# A minibinder against a Pyrobaculum DUF2175 protein

The target was a DUF2175 domain-containing protein from Pyrobaculum.

Target sequence: MRQLKKWKCAVCGEEVVEGQVFTFYAKGPVHWECLEKELSGMLYKDVDAAALLRLDHYLHEGIVLAKQLEYLAQNEKTKERIREIRKQLETLAAKLTNEITTSQP

Starting binder: SDEEAIRRARQILALVEAGDDEGARRQAGEYIAAYPNEQLSAIMDFLADSDNPEMMKQRAFLVLRRVEIEALRRRQQ

Here is the predicted structure of the unmutated complex.
């Protein structure tokens, strides 16, 4: 495994490491649980936003898995297929995270 | 200044939208050299390492949004 990048979580200030389930929003990188806490007031009042964030969580878990499988795949056609799926997951997840979080001040 | 930061963030986004990935990466690096910021640097690191043009667009948007939010916060308080 190559050298892992590390960041400071925008909410709790603790380490976020590549390979963990985390995301980026306008305040910076953030642990998944910390994002949920940050948005808890909105999520309590908006069941659809909560459902979308739950779906987004699975998209981000899928990205972590896809990156691991892409690295490990031995067949080049399979590796390319996983890479394409990973890119689609990344696009959907980033758009959804940005949509959910841009309604915040 | 907030105006200069916004201008640079808009430039990065425009370069990504035009498909000039190398230009966008260069400008992002110059931004962080001029205005060190840990969280913004983290967003730009992810932008610089991405092999996904759509992800680069989303990260560039995030940079601009961050800079706009900081400018707004300063103006209000």
């Amino acid at each position: 495994m190559r050298q892992l990048k590390k960041w400071k979580c925008a909410v709790c200030g603790e380490e976020v490491v590549e390979g963990q389930v985390f995301t980026f929003y306008a305040k910076g990188p953030v642990h998944w649980e910390c994002l949920e806490k940050e948005l808890s007031g909105m999520l309590y009042k908006d069941v659809d936003a909560a459902a979308l964030l739950r779906l987004d969580h699975y998209l981000h878990e899928g990205i972590v898995l896809a990156k691991q499988l892409e690295y490990l795949a031995q067949n080049e056609k399979t590796k390319e297929r996983i890479r394409e799926i990973r890119k689609q997951l990344e696009t959907l997840a980033a758009k959804l995270t940005n949509e959910i979080t841009t309604s915040q001040p | 200044s907030d105006e200069e930061a916004i201008r640079r963030a808009r430039q990065i986004l425009a370069l990504v939208e035009a498909g000039d990935d190398e230009g966008a990466r260069r400008q992002a690096g110059e931004y962080i050299a001029a205005y060190p910021n840990e969280q913004l640097s983290a967003i730009m690191d992810f932008l610089a390492d991405s092999d996904n043009p759509e992800m680069m667009k989303q990260r560039a948007f995030l940079v601009l949004r961050r800079v706009e939010i900081e400018a707004l916060r300063r103006r209000q308080q």

All structures and binding outcomes described here were computed from models of the complex, and none was measured.

## The binding face of helices 3 and 4

Trial 1 combined I43F and D49N in the binder's helix 3, and predicted affinity improved over the starting design. Binder Ile43 had rested against the target's Phe24 and Gly28, and Phe43 met the same residues with a broader, aromatic surface. Binder Asp49 had formed a salt bridge with target Lys5, which the neutral Asn49 only grazed. The ring may have filled its site well enough to offset the lost charge pair, but this trial could not separate the effects. Both mutations were carried forward.

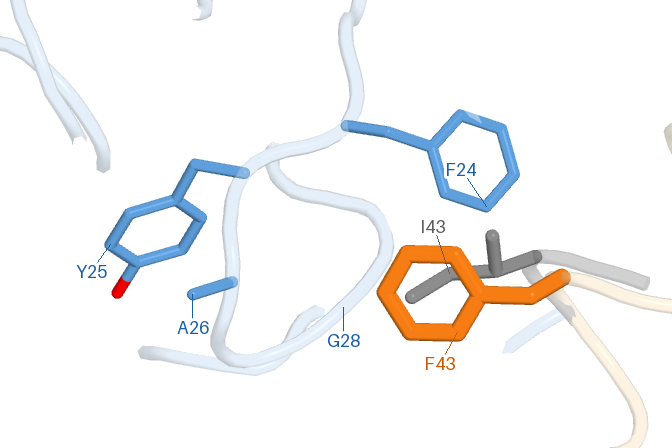
I43F, with the old side chain in gray, the new one in orange, and target Phe24, Tyr25, Ala26 and Gly28 in blue. Only one of the repeated predictions is pictured each time, with dashes for its possible hydrogen bonds; the discussion ignores those that don't recur across predictions.

With F46Y and Q58H present in trial 2, the binder's hold was predicted to be far looser than that of the best design so far. Binder Phe46 had lain against the target's Trp7 and Phe24. Binder Gln58, on helix 4, had contacted target Ala94 and Lys95 and hydrogen-bonded to Asn98. The variant could not be placed reliably on the target, so there were no new contacts to interpret.

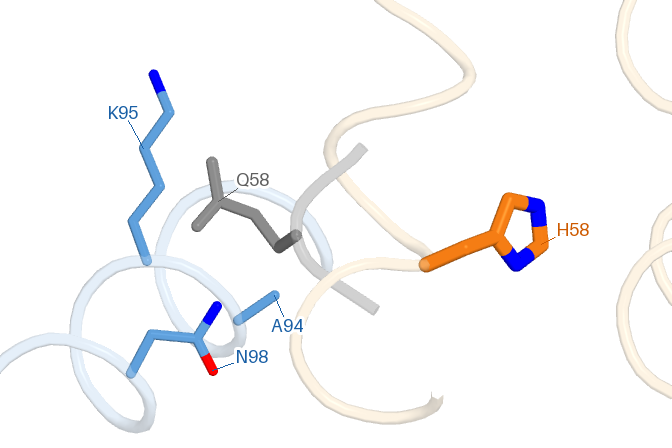
Q58H, superimposed on the earlier design's pose, near target Ala94, Lys95 and Asn98.

When the binder took on A42L and F46W in trial 3, the complex was expected to form far less readily. Binder Ala42 had fitted against target Trp7 and Pro29, whereas Leu42 kept only Trp7. Binder Trp46 still reached target Trp7 and Phe24, as the phenylalanine had. Both mutations added bulk beside the same target tryptophan, so crowding was a plausible cause, though neither could be singled out.

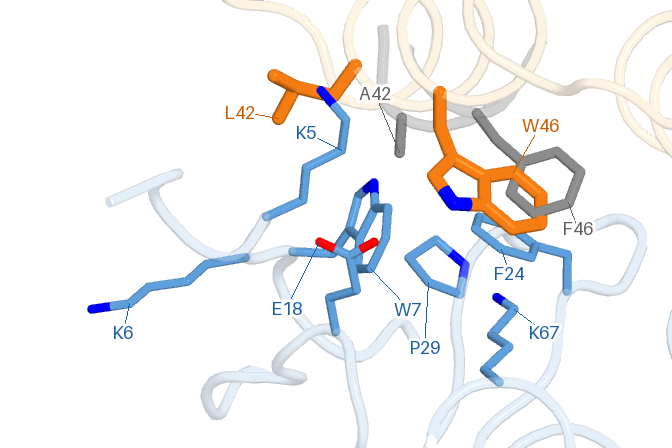
F46W and A42L, with target residues including Trp7, Phe24 and Pro29.

## Around the middle of helix 4

Trial 4 paired N49D with Q58H, and predicted affinity fell below that of the best design so far. Where binder Asn49 had hardly engaged the target, Asp49 lay against its Lys5 and formed a salt bridge with Arg2, but also came near the like charge of Glu18. Binder His58 kept the contact with target Ala94 and lost glutamine's interactions with Lys95 and Asn98. Nearby, binder Asn52 lost its hydrogen bond to target Thr91. The losses along this target helix may have outweighed the new charge pair.

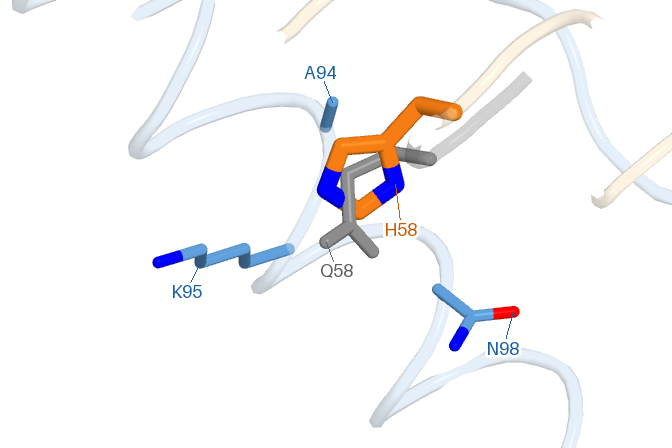
Q58H beside target Ala94, Lys95 and Asn98.

With Q58H alone in trial 5, the modelled hold loosened sharply. No trustworthy arrangement of the complex emerged. Histidine is more rigid than glutamine and presents its polar atoms differently, so in this background it may have been unable to replace the hydrogen bonds from binder Gln58 to target Asn98.

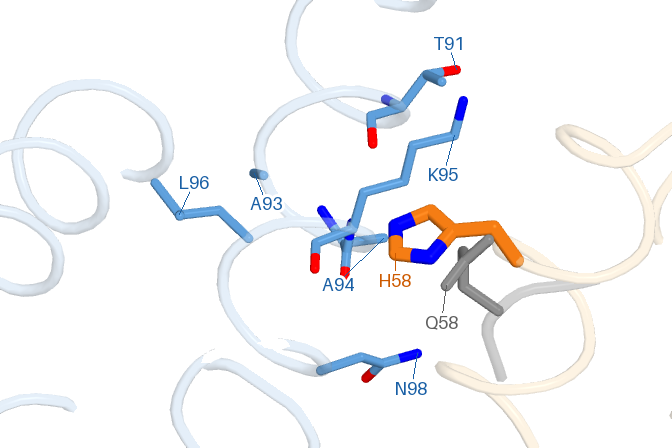
Q58H, laid onto the earlier design's pose, with target residues including Ala94, Lys95 and Asn98.

When the binder underwent R59V in trial 6, the complex was predicted to form much less readily. Binder Arg59 had reached from helix 4 to the ring of target Phe24, while Val59 made no consistent contact with the target. Backbone hydrogen bonds also disappeared between binder Gln58 and target Asn98, and between binder Arg66 and target Lys27. Valine was probably too short to span the gap, and its branching next to the backbone is generally less favorable in a helix.

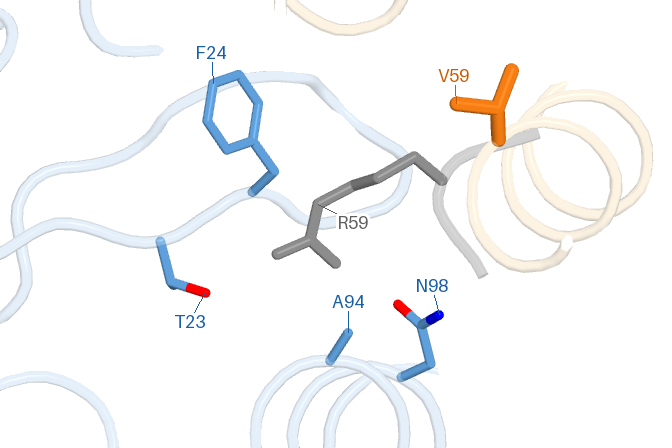
R59V with target Thr23, Phe24, Ala94 and Asn98.

Trial 7 brought Q58H together with R59Q, and predicted affinity rose above that of the best design so far. Binder Gln59 preserved arginine's contact with target Phe24, suggesting that reach mattered more here than positive charge. Binder His58 touched only target Ala94, again giving up Lys95 and Asn98. The contacts did not explain the gain, since some were lost and none was added. Evidently the effect of histidine depended on its neighbor, and R59Q was never tested alone. Both mutations were carried forward, joining I43F and D49N.

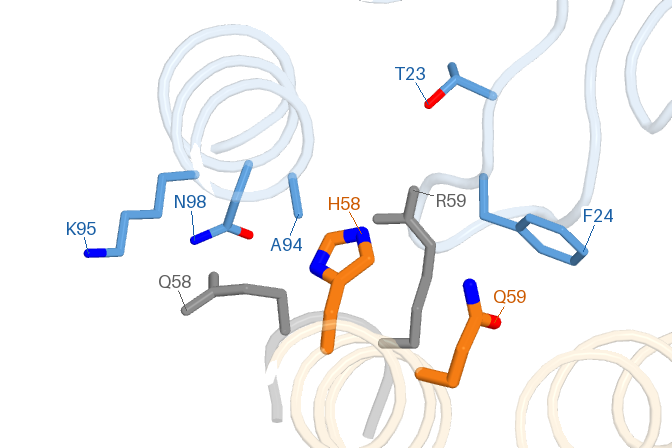
Q58H and R59Q with target Thr23, Phe24, Ala94, Lys95 and Asn98.

## Polar positions in and before helix 3

With E38L in trial 8, the binder's predicted grip weakened greatly. Binder Glu38, in the loop before helix 3, had formed a salt bridge with target Lys8 in the starting model. In the best design so far, however, it had no persistent target contact, and Leu38 had none either. The contacts therefore left this large loss unexplained.

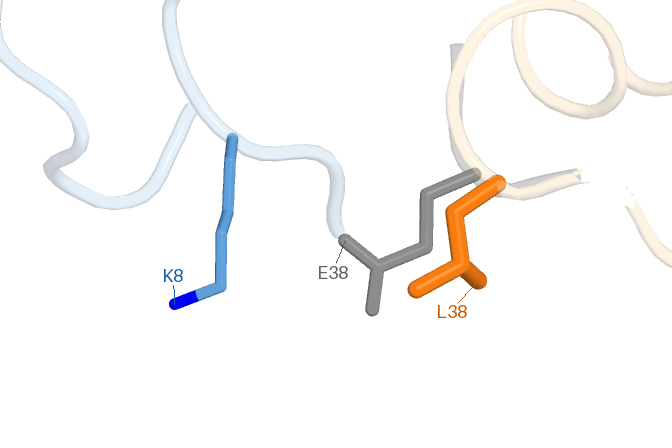
E38L and target Lys8.

Once the binder carried D45N in trial 9, the complex was expected to assemble far less readily. Binder Asp45, on helix 3, had lain against target Lys5, formed a salt bridge with it and hydrogen-bonded to Trp7. Asn45 only brushed those residues. Because the two side chains are almost the same size, the loss pointed to the carboxylate, which can pair with a lysine's charge while also accepting a hydrogen bond.

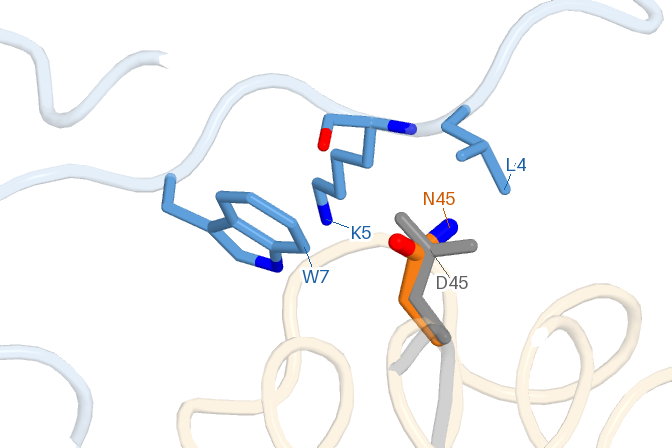
D45N beside target Leu4, Lys5 and Trp7.

Trial 10 made N49D on its own, and computed affinity improved over the best design so far. Binder Asn49 had scarcely reached target Lys5, whereas Asp49 settled against it and formed salt bridges with Arg2 and Lys5. Another carboxylate, one helical turn from binder Asp45, seemed to suit this basic patch. The result also suggested that the gain in trial 1 had come despite D49N. The mutation was carried forward, restoring the starting residue.

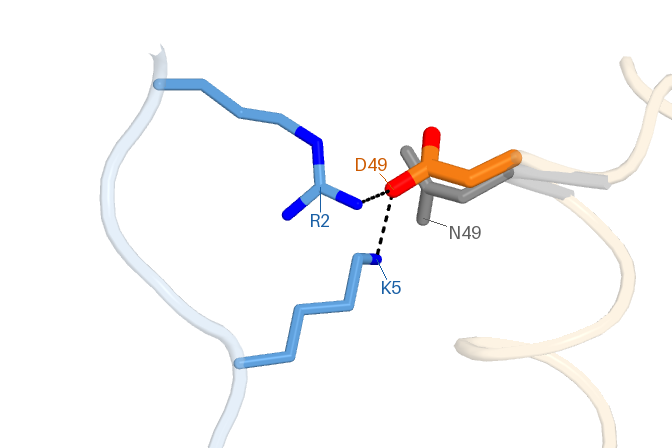
N49D with target Arg2 and Lys5.

## The binder's aromatic side chains and their neighbors

With F61K in trial 11, the modelled hold on the target loosened. Binder Phe61, on helix 4, had made only glancing contact with target Asn98, and Lys61 found no lasting partner. Binder Arg66 also lost its contact with target Ala26. So little direct contact was at stake that the effect may have been indirect, perhaps through the seating of helix 4.

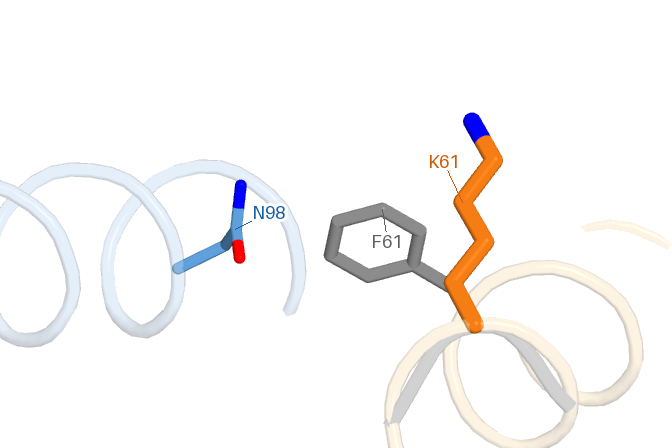
F61K near target Asn98.

When the binder underwent F46Y alone in trial 12, the complex was predicted to form far less readily. Binder Tyr46 lay against target Trp7 and Phe24 just as Phe46 had, and the binder even gained contacts with target Thr91, Lys95 and Asn98. None of this accounted for the loss. One possibility was that the added hydroxyl was costly to bury among the target's aromatic rings without a hydrogen-bonding partner.

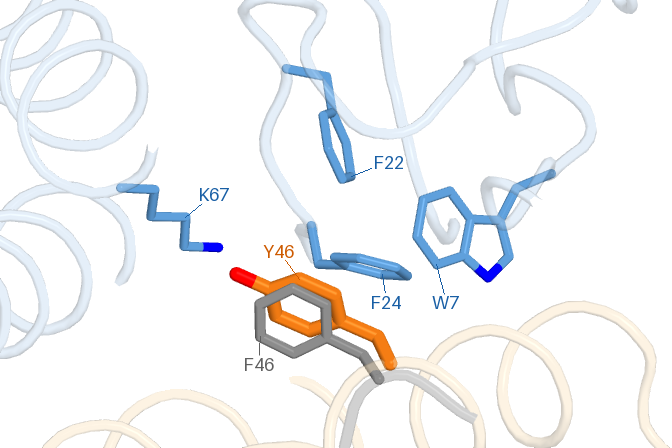
F46Y among target Trp7, Phe22, Phe24 and Lys67.

Trial 13 combined A42V and F43T, and predicted affinity dropped far below that of the best design so far. Binder Val42 retained alanine's contacts with target Trp7 and Pro29, but Thr43 hardly reached target Phe24 and Gly28, which Phe43 had covered. The hydrogen bond between binder Asp45 and target Trp7 also went. Lost nonpolar surface at position 43 and extra bulk at position 42 could each have contributed.

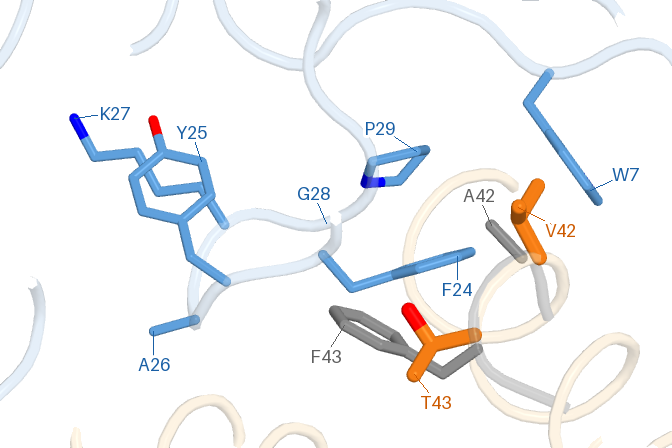
A42V and F43T, with target residues including Trp7, Phe24, Gly28 and Pro29.

With F43S and R66M in trial 14, the binder's hold was expected to slacken greatly. Unlike Phe43, binder Ser43 only skimmed target Phe24 and missed Gly28. On helix 4, binder Arg66 had lain along the target's loop at Ala26 and Lys27 and hydrogen-bonded to the Lys27 backbone. Met66, whose side chain cannot donate such a bond, kept only Ala26, and binder Arg65 lost its own contact with that residue. Both mutations thinned the interface around the same loop, so their shares of the loss could not be told apart.

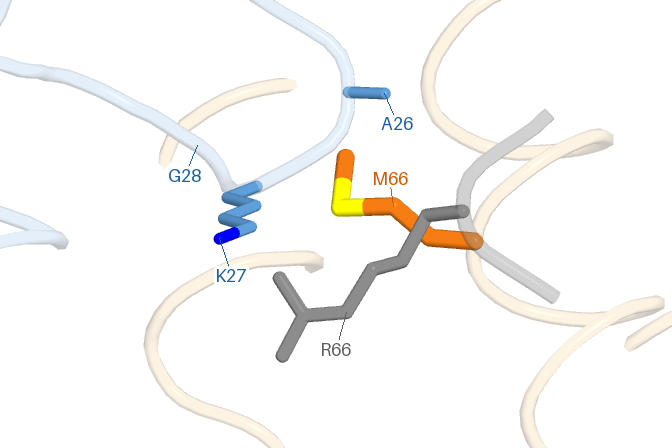
R66M beside target Ala26, Lys27 and Gly28.

## Helix 3 and the loop that follows it

When the binder took on D51W in trial 15, the modelled complex formed much less readily. Binder Asp51, in the loop between helices 3 and 4, had formed a salt bridge with target Arg86 and rested against Lys87, with a backbone hydrogen bond to it. It had also sat near the like charges of target Glu70 and Glu90. The variant had no reliable binding position, so any reason was a guess, but tryptophan removed the charge that paired with Arg86 and may have been too bulky for the site.

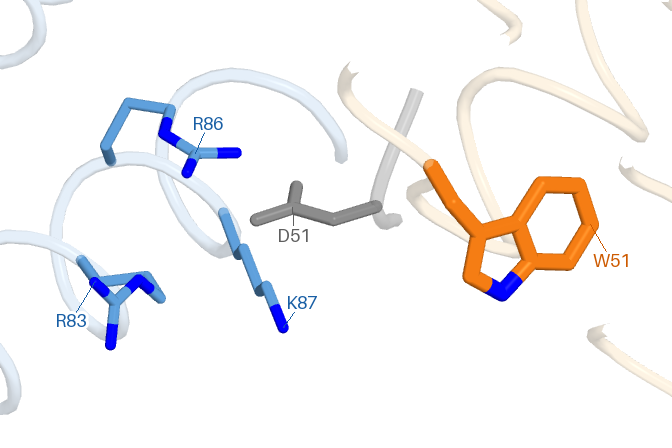
D51W, superimposed on the earlier design's pose, with target Arg83, Arg86 and Lys87.

Trial 16 paired D45N with D51K, and predicted affinity fell steeply from the best design so far. Again the binder could not be placed with confidence. The mutations removed the carboxylates that had paired with target Lys5 and Arg86, and binder Lys51 would have brought a positive charge toward target Arg86 and Lys87. Since D45N had already been very costly alone, the lysine's own effect remained uncertain.

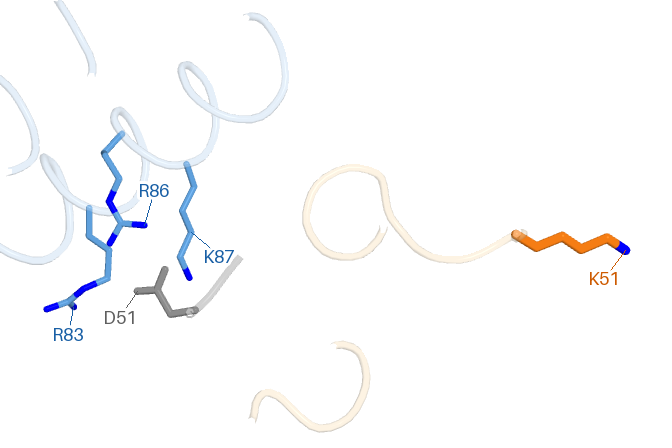
D51K, laid onto the earlier design's pose, with target Arg83, Arg86 and Lys87.

With F46Y and D49T in trial 17, the binder's predicted hold loosened. Binder Tyr46 kept the contacts with target Trp7 and Phe24 and added Phe22. Binder Thr49 still touched target Lys5 but lacked aspartate's salt bridges to Arg2 and Lys5. The loss was consistent with the earlier results at both positions, although the contacts did not establish why it was milder than with F46Y alone.

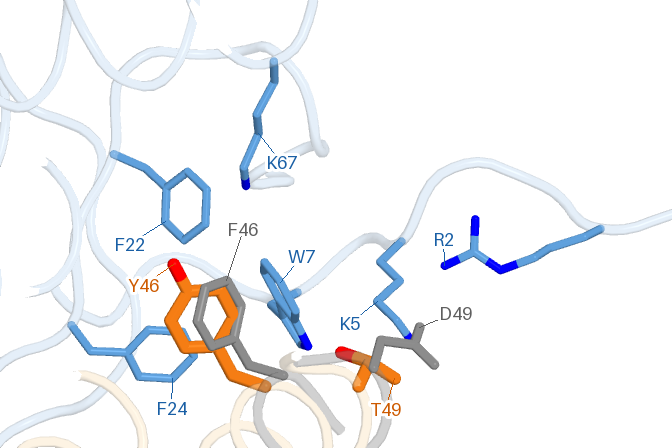
F46Y and D49T, with target residues including Arg2, Lys5, Trp7, Phe22 and Phe24.

## The interface as a whole

The best design overall came from trial 10 and differed from the start by I43F, Q58H and R59Q. Its interface was modelled with confidence, and its predicted binding was far better than that of the starting design.

Final binder: SDEEAIRRARQILALVEAGDDEGARRQAGEYIAAYPNEQLSAFMDFLADSDNPEMMKHQAFLVLRRVEIEALRRRQQ

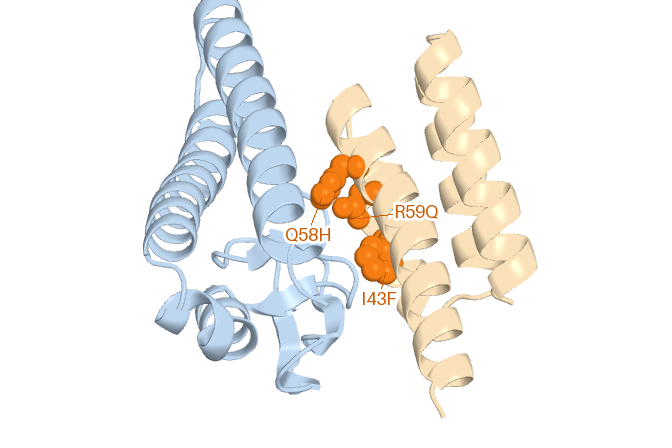
The whole final complex, with the target in pale blue, the binder in pale orange and the side chains that differ from the start as orange spheres.

The predictions favored a closely fitted nonpolar center on binder helix 3, facing the target's Trp7, Phe24, Gly28 and Pro29. That meant a small alanine at position 42 and phenylalanines at 43 and 46. Around this center they favored aspartates facing basic residues: binder Asp45 and Asp49 at the target's Arg2 and Lys5 patch, and binder Asp51 at target Arg86.

On binder helix 4, the models preferred a side chain at position 59 long enough to reach target Phe24, and they favored His58 only in the company of Gln59. Phenylalanine did better than lysine at position 61. The best design also kept binder Leu62 against target Phe24 and Tyr25, and binder Arg66 as a hydrogen-bond donor to the target's Lys27 backbone, though neither was tested in isolation.

The predictions argued against neutralizing the aspartates, adding a hydroxyl at binder position 46, shortening 59 to valine or putting leucine at 38. They also disfavored combinations that enlarged positions 42 and 46 or placed a small polar residue at 43.